Changing an antibody Fv against a bacterial plasmid stabilization protein

A phenylalanine on a helix of the target, a bacterial plasmid stabilization system protein, lay where the VH loops of the starting Fv converged. From there the site extended across a neighbouring helix to a strand near the N terminus.

Target: MKVVFRPEAEQELLEAQNWYEACAVGLGFEFARAVDAAISKMQRMPLAFPRIEGEFRHILTRKFPYSIIYHASSTEIIVVSVFHHRRKPKVWLQHTKG

Starting Fv: VH: QVQLVQSGAEVKKPGSSVKVSCKASGYTFAYYYISWVRQAPGQGLEWMGRILPGEDKTNYAQKFQGRVTITADKSTSTAYMELSSLRSEDTAVYYCARPRLPFMPNRPLEYWGQGTTVTVSS VL: QSVLTQPPSASGTPGQRVTISCSGSSSNIDSSNVNWYQQLPGTAPKLLIYDDKRRPRGVPDRFSGSKSGTSASLAISGLQSEDEADYYCAAWDSSLNAWVFGGGIKLTVL

A model of the two together, with the target as the first chain:
Amino acid sequence: MKVVFRPEAEQELLEAQNWYEACAVGLGFEFARAVDAAISKMQRMPLAFPRIEGEFRHILTRKFPYSIIYHASSTEIIVVSVFHHRRKPKVWLQHTKG
Amino acid sequence: QVQLVQSGAEVKKPGSSVKVSCKASGYTFAYYYISWVRQAPGQGLEWMGRILPGEDKTNYAQKFQGRVTITADKSTSTAYMELSSLRSEDTAVYYCARPRLPFMPNRPLEYWGQGTTVTVSS
Amino acid sequence: QSVLTQPPSASGTPGQRVTISCSGSSSNIDSSNVNWYQQLPGTAPKLLIYDDKRRPRGVPDRFSGSKSGTSASLAISGLQSEDEADYYCAAWDSSLNAWVFGGGIKLTVL
Repeated sequence: MKVVFRPEAEQELLEAQNWYEACAVGLGFEFARAVDAAISKMQRMPLAFPRIEGEFRHILTRKFPYSIIYHASSTEIIVVSVFHHRRKPKVWLQHTKG
Repeated sequence: QVQLVQSGAEVKKPGSSVKVSCKASGYTFAYYYISWVRQAPGQGLEWMGRILPGEDKTNYAQKFQGRVTITADKSTSTAYMELSSLRSEDTAVYYCARPRLPFMPNRPLEYWGQGTTVTVSS
Repeated sequence: QSVLTQPPSASGTPGQRVTISCSGSSSNIDSSNVNWYQQLPGTAPKLLIYDDKRRPRGVPDRFSGSKSGTSASLAISGLQSEDEADYYCAAWDSSLNAWVFGGGIKLTVL
């Protein structure tokens, strides 16, 4: 099943990666690898992870306070947010419009 | 601003090799795949392979396996594509390209170099 | 021979809607995301549509993509003379483990 990112999720990924890299050289690399690993698990088993709001599900990244928020349809997986755990859910709910 | 700037045009004889460079700027070079795509005159696009510089991880299209070598120098943020045993059908414009997102394979190629014309003639 | 099949050419008049097709297989279009590239003469390809239907920043909304099964389409509404270019579909092929492209379609604006 193919994976599609909402533009807001792409932006969140890039912002987080850049922030971690500014904190320490190579930390952005580790963050992006953690996200990629989470995406791979989600793609292999799209219905295996808990719902958090309606049909939206989440998977935790290892070592980082981020979740991948997604929705699985019959044909694709849509990543709506790369979401920091300390942000309010309203932030990613806006990404679901459209 | 993301930029990919390629080396200049080359004229080569059959049986020789060519090495094309692609200097990247405006992003963290080690984190993004760099793909190489060629286009023969009047023809379509053909993907040759890619490298993830941070892991020195390469993948090559089957057609080019054994003739293409893709490398990267992280200290200069430069990727290289070397094609050996050149034939006339290798005459093409060679492009480097970077995807939209870091690390994730098979993501859309968004940023392209200006292209390098390689002419193979005797 | 290209792995993805496109007609060699298409034409339209300014203001018209044109649809450009791309045919593939279960190992590429049906199983992966379809991207579209525009190539003006003498220039590098430009990403026009990604992930079947999404537009990069700066691409007008008169360009739209769709996909059904092993086929994909690019629609251009409100055709303009600047749209005269070559158009390529692209997808990842899981059996070849490679990006595959259509042969390209030359769009002429009359």

Every structure was predicted, and every effect came from comparing computed interfaces, with nothing measured. Numbering is sequential along each chain, and antibody residues are marked VH or VL, so the unmarked F29, that phenylalanine, belongs to the target. The starting Fv served as the current lead until a change improved on it.

Round 1 tried VH F103K in CDR-H3, where the phenylalanine rested against F29 and A32. The change was predicted to be deleterious. No reliable binding pose emerged, suggesting that in this background lysine could not make up for the ring's packing.

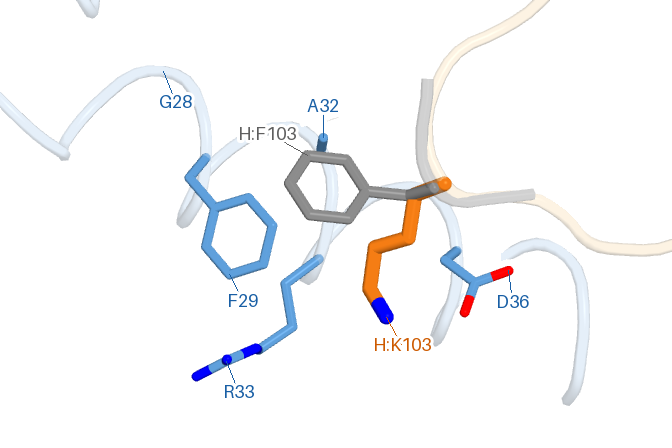
VH F103K beside target F29, A32 and D36, with the old side chain gray, the new one orange and target residues blue. Only one of the repeated predictions is pictured each time, with dashes for its possible hydrogen bonds; the discussion ignores those that don't recur across predictions.

In round 2, VH R100K replaced the CDR-H3 arginine that formed a salt bridge with E10. The predicted effect was neutral, and arginine stayed. Lysine kept the positive charge, but the pose was too uncertain to show whether the bridge survived.

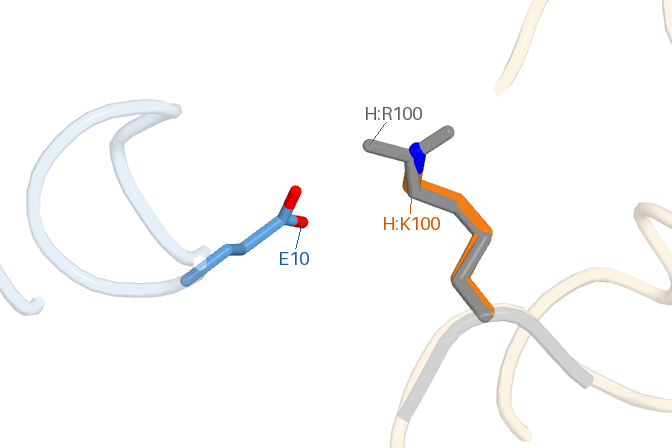
VH R100K beside target E10.

Round 3 made VL S32W at a CDR-L1 serine that only grazed K2. This was predicted to be deleterious. The complex could not be modelled with confidence, perhaps because the bulky indole lacked room at this edge.

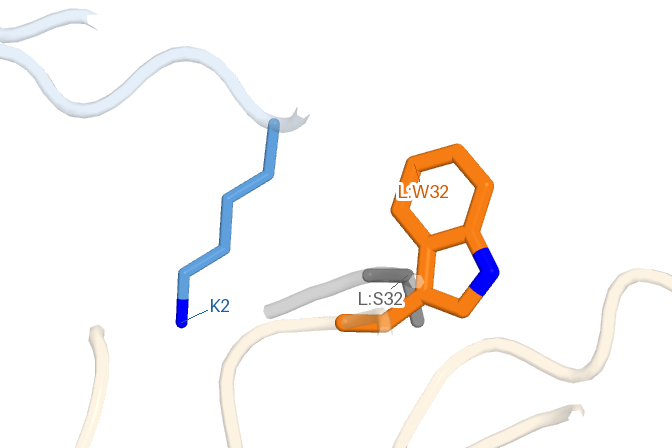
VL S32W beside target K2.

VL R54L, in round 4, removed a CDR-L2 positive charge lying near the positive R6. It came out neutral in the prediction and was not kept. Leucine brushed V4 and F5, while VH M104 lost its packing against V35 and VL N33 against K2. Those losses may have offset any relief from repulsion.

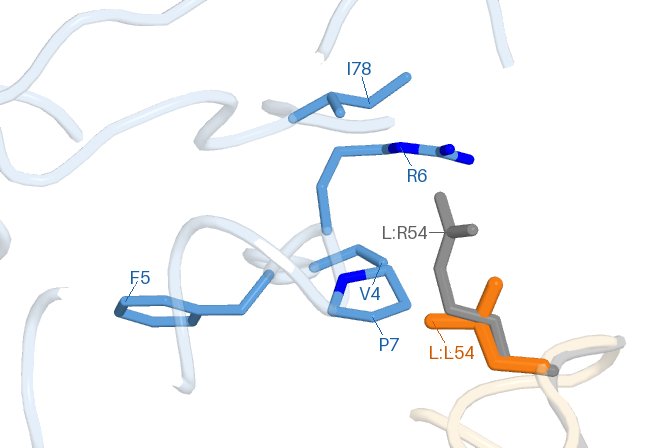
VL R54L with target V4, F5 and R6.

Round 5 tested VH L101V, shortening a CDR-H3 leucine nestled against E10, L13 and L14. The prediction was deleterious, with no dependable pose. The shorter, beta-branched valine probably could not reach the same helical surface.

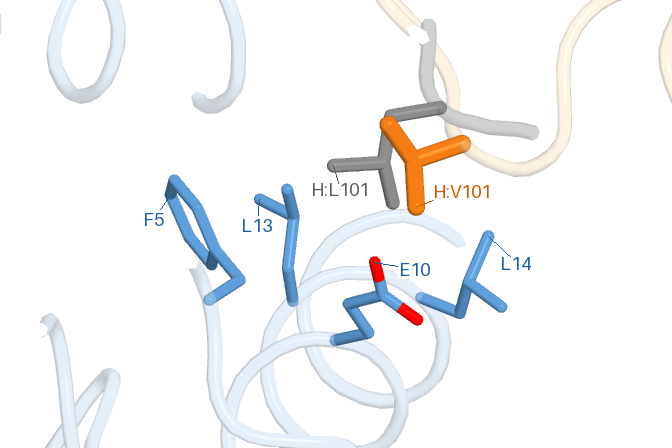
VH L101V with target E10, L13 and L14.

With VH F103N, round 6 returned to the ring lying on F29 and A32. This change was predicted to be deleterious and left the docking uncertain. A small polar amide was presumably a poor substitute on that nonpolar patch.

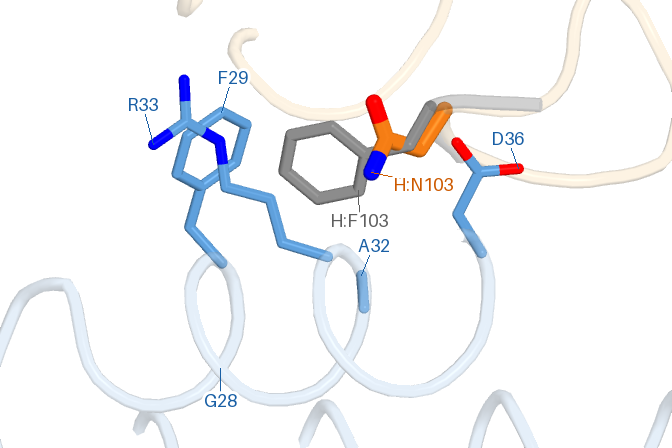
VH F103N with target F29, A32 and D36.

Round 7, VH F103W, enlarged the same ring against F29 and A32. Tryptophan was also predicted to be deleterious, again without a trustworthy pose. Aromatic character alone seemed insufficient, and size or shape may have mattered.

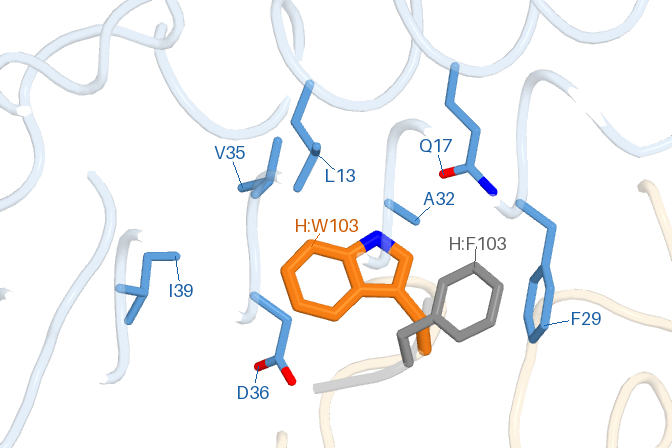
VH F103W with target L13, F29, A32 and D36.

Round 8 introduced VH T28R at a CDR-H1 threonine with no consistent target contact. It was predicted to be beneficial and became the current lead. Arginine reached E21 and lay against it, although VH M104 lost touch with V35. A long, positive side chain plausibly suited this acidic spot.

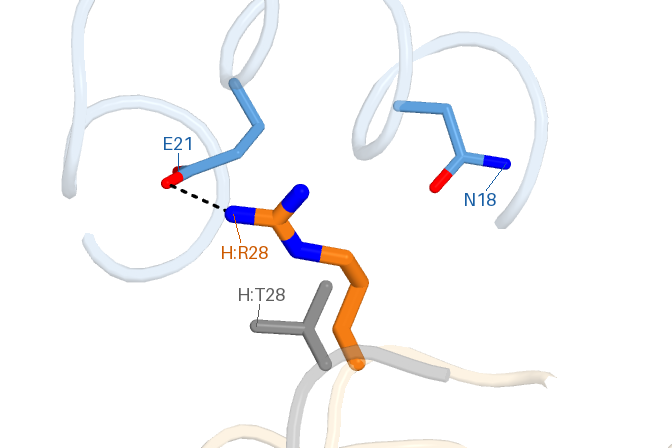
VH T28R with target N18 and E21.

In round 9, VH P102L replaced the CDR-H3 proline seated on L14 and Q17. The predicted effect was deleterious. The Fv could not be placed reliably, possibly because proline's rigid ring had held the loop in shape.

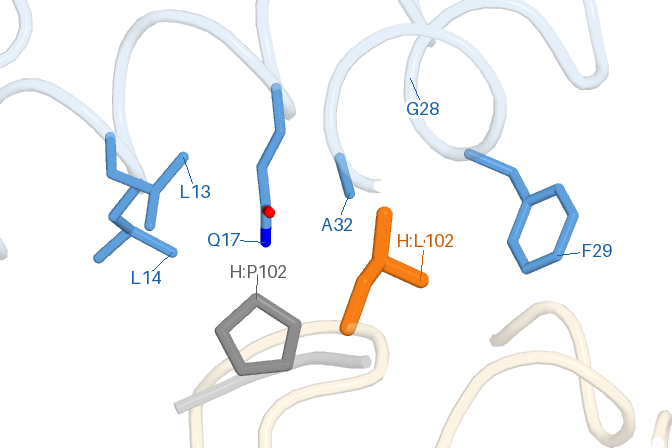
VH P102L with target L13, L14 and Q17.

Round 10 made VH M104L, where methionine contacted F5 and D36. The swap was predicted to be neutral, so methionine remained. Leucine touched the same residues, suggesting that either hydrophobic side chain could fill the space.

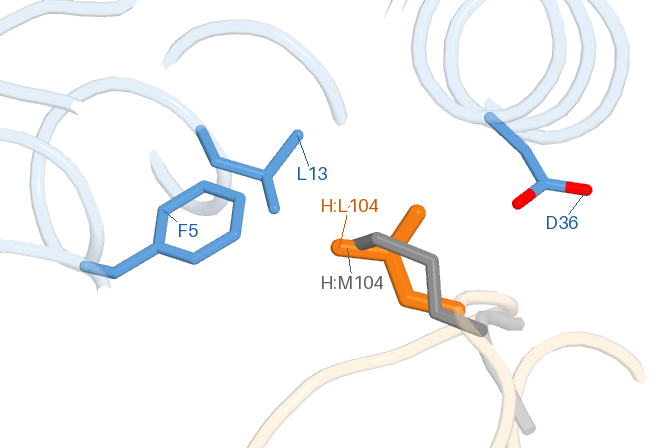
VH M104L with target F5, L13 and D36.

VL D51E followed in round 11, lengthening a CDR-L2 aspartate that leaned on V4. Predicted to be beneficial, it joined VH T28R in the current lead. Glutamate kept the V4 contact and added a hydrogen bond to the F5 backbone. That extra reach apparently outweighed its closeness to the negative E10 and the loss of VL N33's packing against K2.

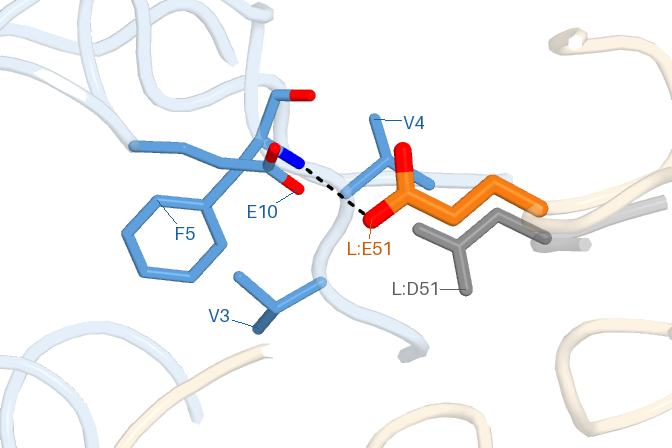
VL D51E with target V4, F5 and E10.

Round 12 tried VH G54A at a CDR-H2 glycine that scarcely met F29. The change was predicted to be beneficial and was carried forward. Alanine pressed against F29, its methyl probably filling a small gap. Meanwhile VH Y31 gained a hydrogen bond to the G26 backbone, giving up one to the F29 backbone and its packing against Q17 and G28.

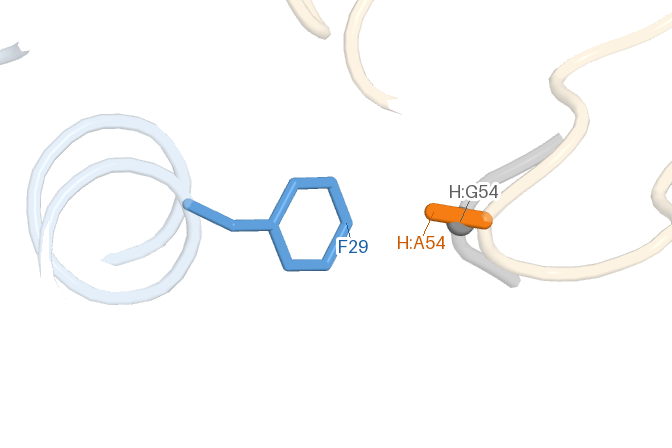
VH G54A beside target F29.

In round 13, VH R100E reversed the charge of the arginine paired with E10. This was predicted to be strongly deleterious. The salt bridge gave way to neighbouring negative charges, VH R107 lost its V3 backbone hydrogen bond and F5 contact, and VL N33 lost a hydrogen bond to K2. Repulsion at E10 seemed to loosen the hold on the strand as well.

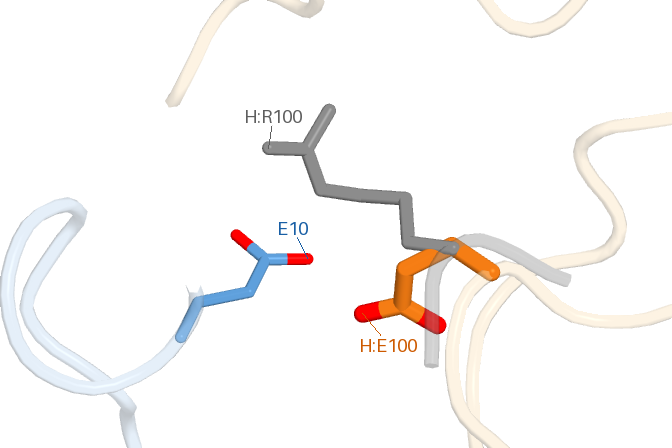
VH R100E beside target E10.

Round 14 tested VH Y31F, at a CDR-H1 tyrosine that lay against E21 and F29 and hydrogen bonded to E21 and the G26 backbone. The prediction was strongly deleterious. Phenylalanine contacted Q17, E21, G28 and F29 but made neither hydrogen bond. Also lost were a salt bridge that VH R28 had by then formed with E21, VH R107's contact with F5 and VL N33's hydrogen bond to K2. The hydroxyl likely anchored the loop in a way that packing could not.

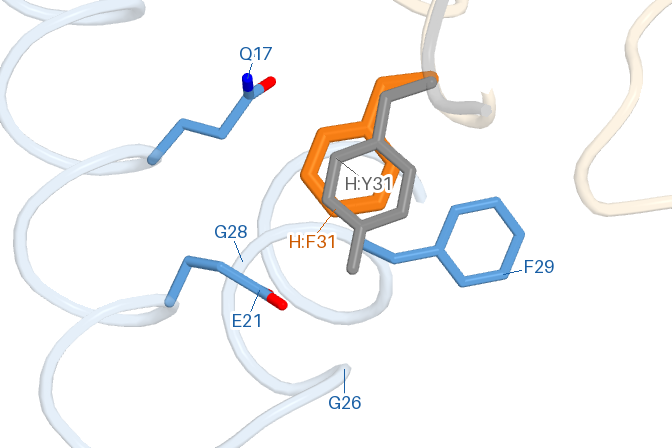
VH Y31F with target Q17, E21, G26 and F29.

Round 15 applied VH F103K to the current lead, VH T28R + VH G54A + VL D51E, in which the phenylalanine touched F29, A32, R33 and D36. The change was predicted to be strongly beneficial and was kept. Lysine preserved those contacts and added a salt bridge to D36. Since the same change had been deleterious in round 1, the intervening changes may have steadied the pose enough for its carbon chain to lie along the helix and its amine to find the acid. No round isolated which of them mattered.

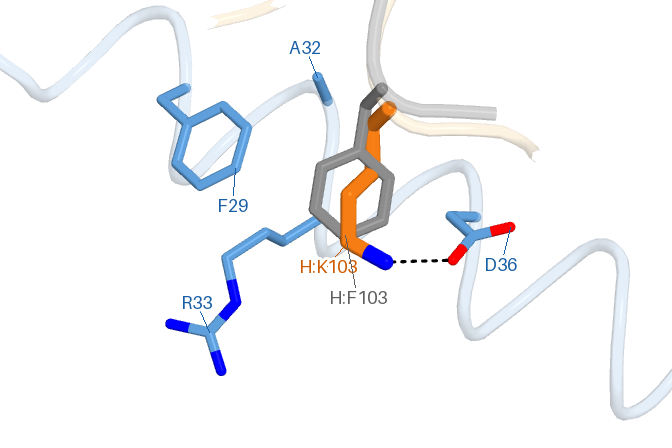
VH F103K with target F29, A32, R33 and D36.

In round 16, VH R28I replaced the arginine that lay against E21 and paired with its charge. The predicted effect was neutral, and arginine was retained. Isoleucine kept the packing without the salt bridge, so the earlier gain over threonine may have owed more to contact than to charge.

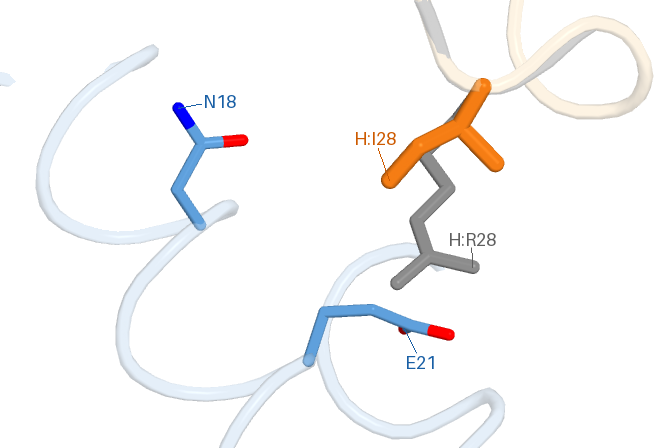
VH R28I with target N18 and E21.

Round 17 made VL E51A, trimming the glutamate that touched V4, hydrogen bonded to the F5 backbone and sat near E10. It was predicted to be strongly deleterious, and no convincing pose remained. The grip on the strand was probably worth more than relief from the nearby negative charge.

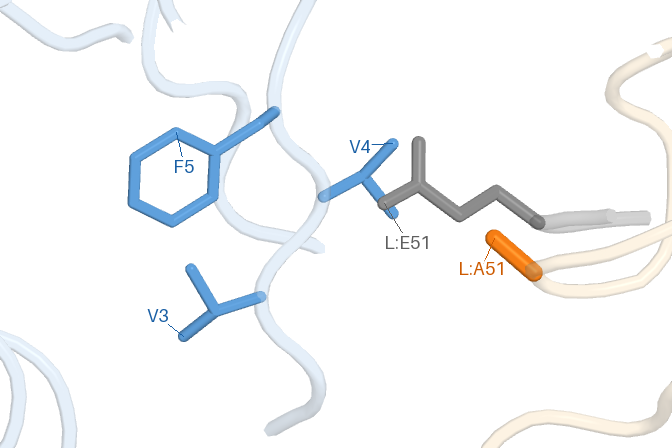
VL E51A with target V3, V4 and F5.

The best design was the lead from round 15, VH T28R + VH G54A + VH F103K + VL D51E. Together these changes were predicted to be strongly beneficial relative to the start, and the interface was modelled with confidence.

Final Fv: VH: QVQLVQSGAEVKKPGSSVKVSCKASGYRFAYYYISWVRQAPGQGLEWMGRILPAEDKTNYAQKFQGRVTITADKSTSTAYMELSSLRSEDTAVYYCARPRLPKMPNRPLEYWGQGTTVTVSS VL: QSVLTQPPSASGTPGQRVTISCSGSSSNIDSSNVNWYQQLPGTAPKLLIYEDKRRPRGVPDRFSGSKSGTSASLAISGLQSEDEADYYCAAWDSSLNAWVFGGGIKLTVL

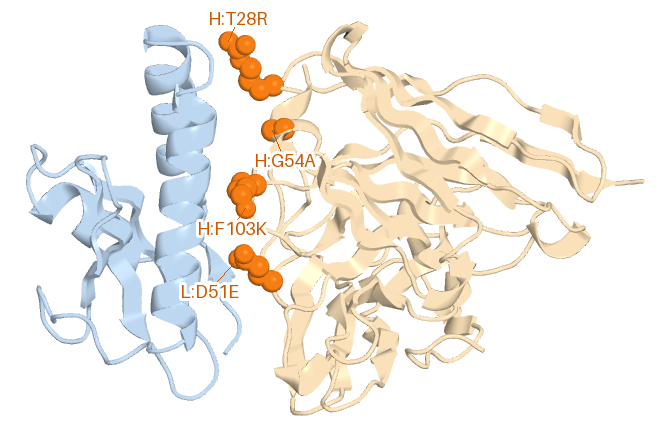
The whole final complex, with the target pale blue, the Fv pale orange and side chains that differ from the start as orange spheres.

Overall, the predictions favored a binder that held the helices and the strand together. In CDR-H3 that meant a positive charge at VH 100 facing E10, leucine at VH 101 and proline at VH 102 around L13 and L14, and methionine or leucine at VH 104 against F5. Around F29 and E21 they favored tyrosine with its hydroxyl at VH 31, alanine over glycine at VH 54, and a side chain at VH 28 able to reach E21. Lysine at VH 103, paired with D36, was preferred only in the improved background, while phenylalanine fared best in the starting one. On the strand they favored glutamate at VL 51, long enough to hydrogen bond to the F5 backbone.

The predictions argued against an acid at VH 100, phenylalanine at VH 31, valine at VH 101, leucine at VH 102, asparagine or tryptophan at VH 103, tryptophan at VL 32 and alanine at VL 51.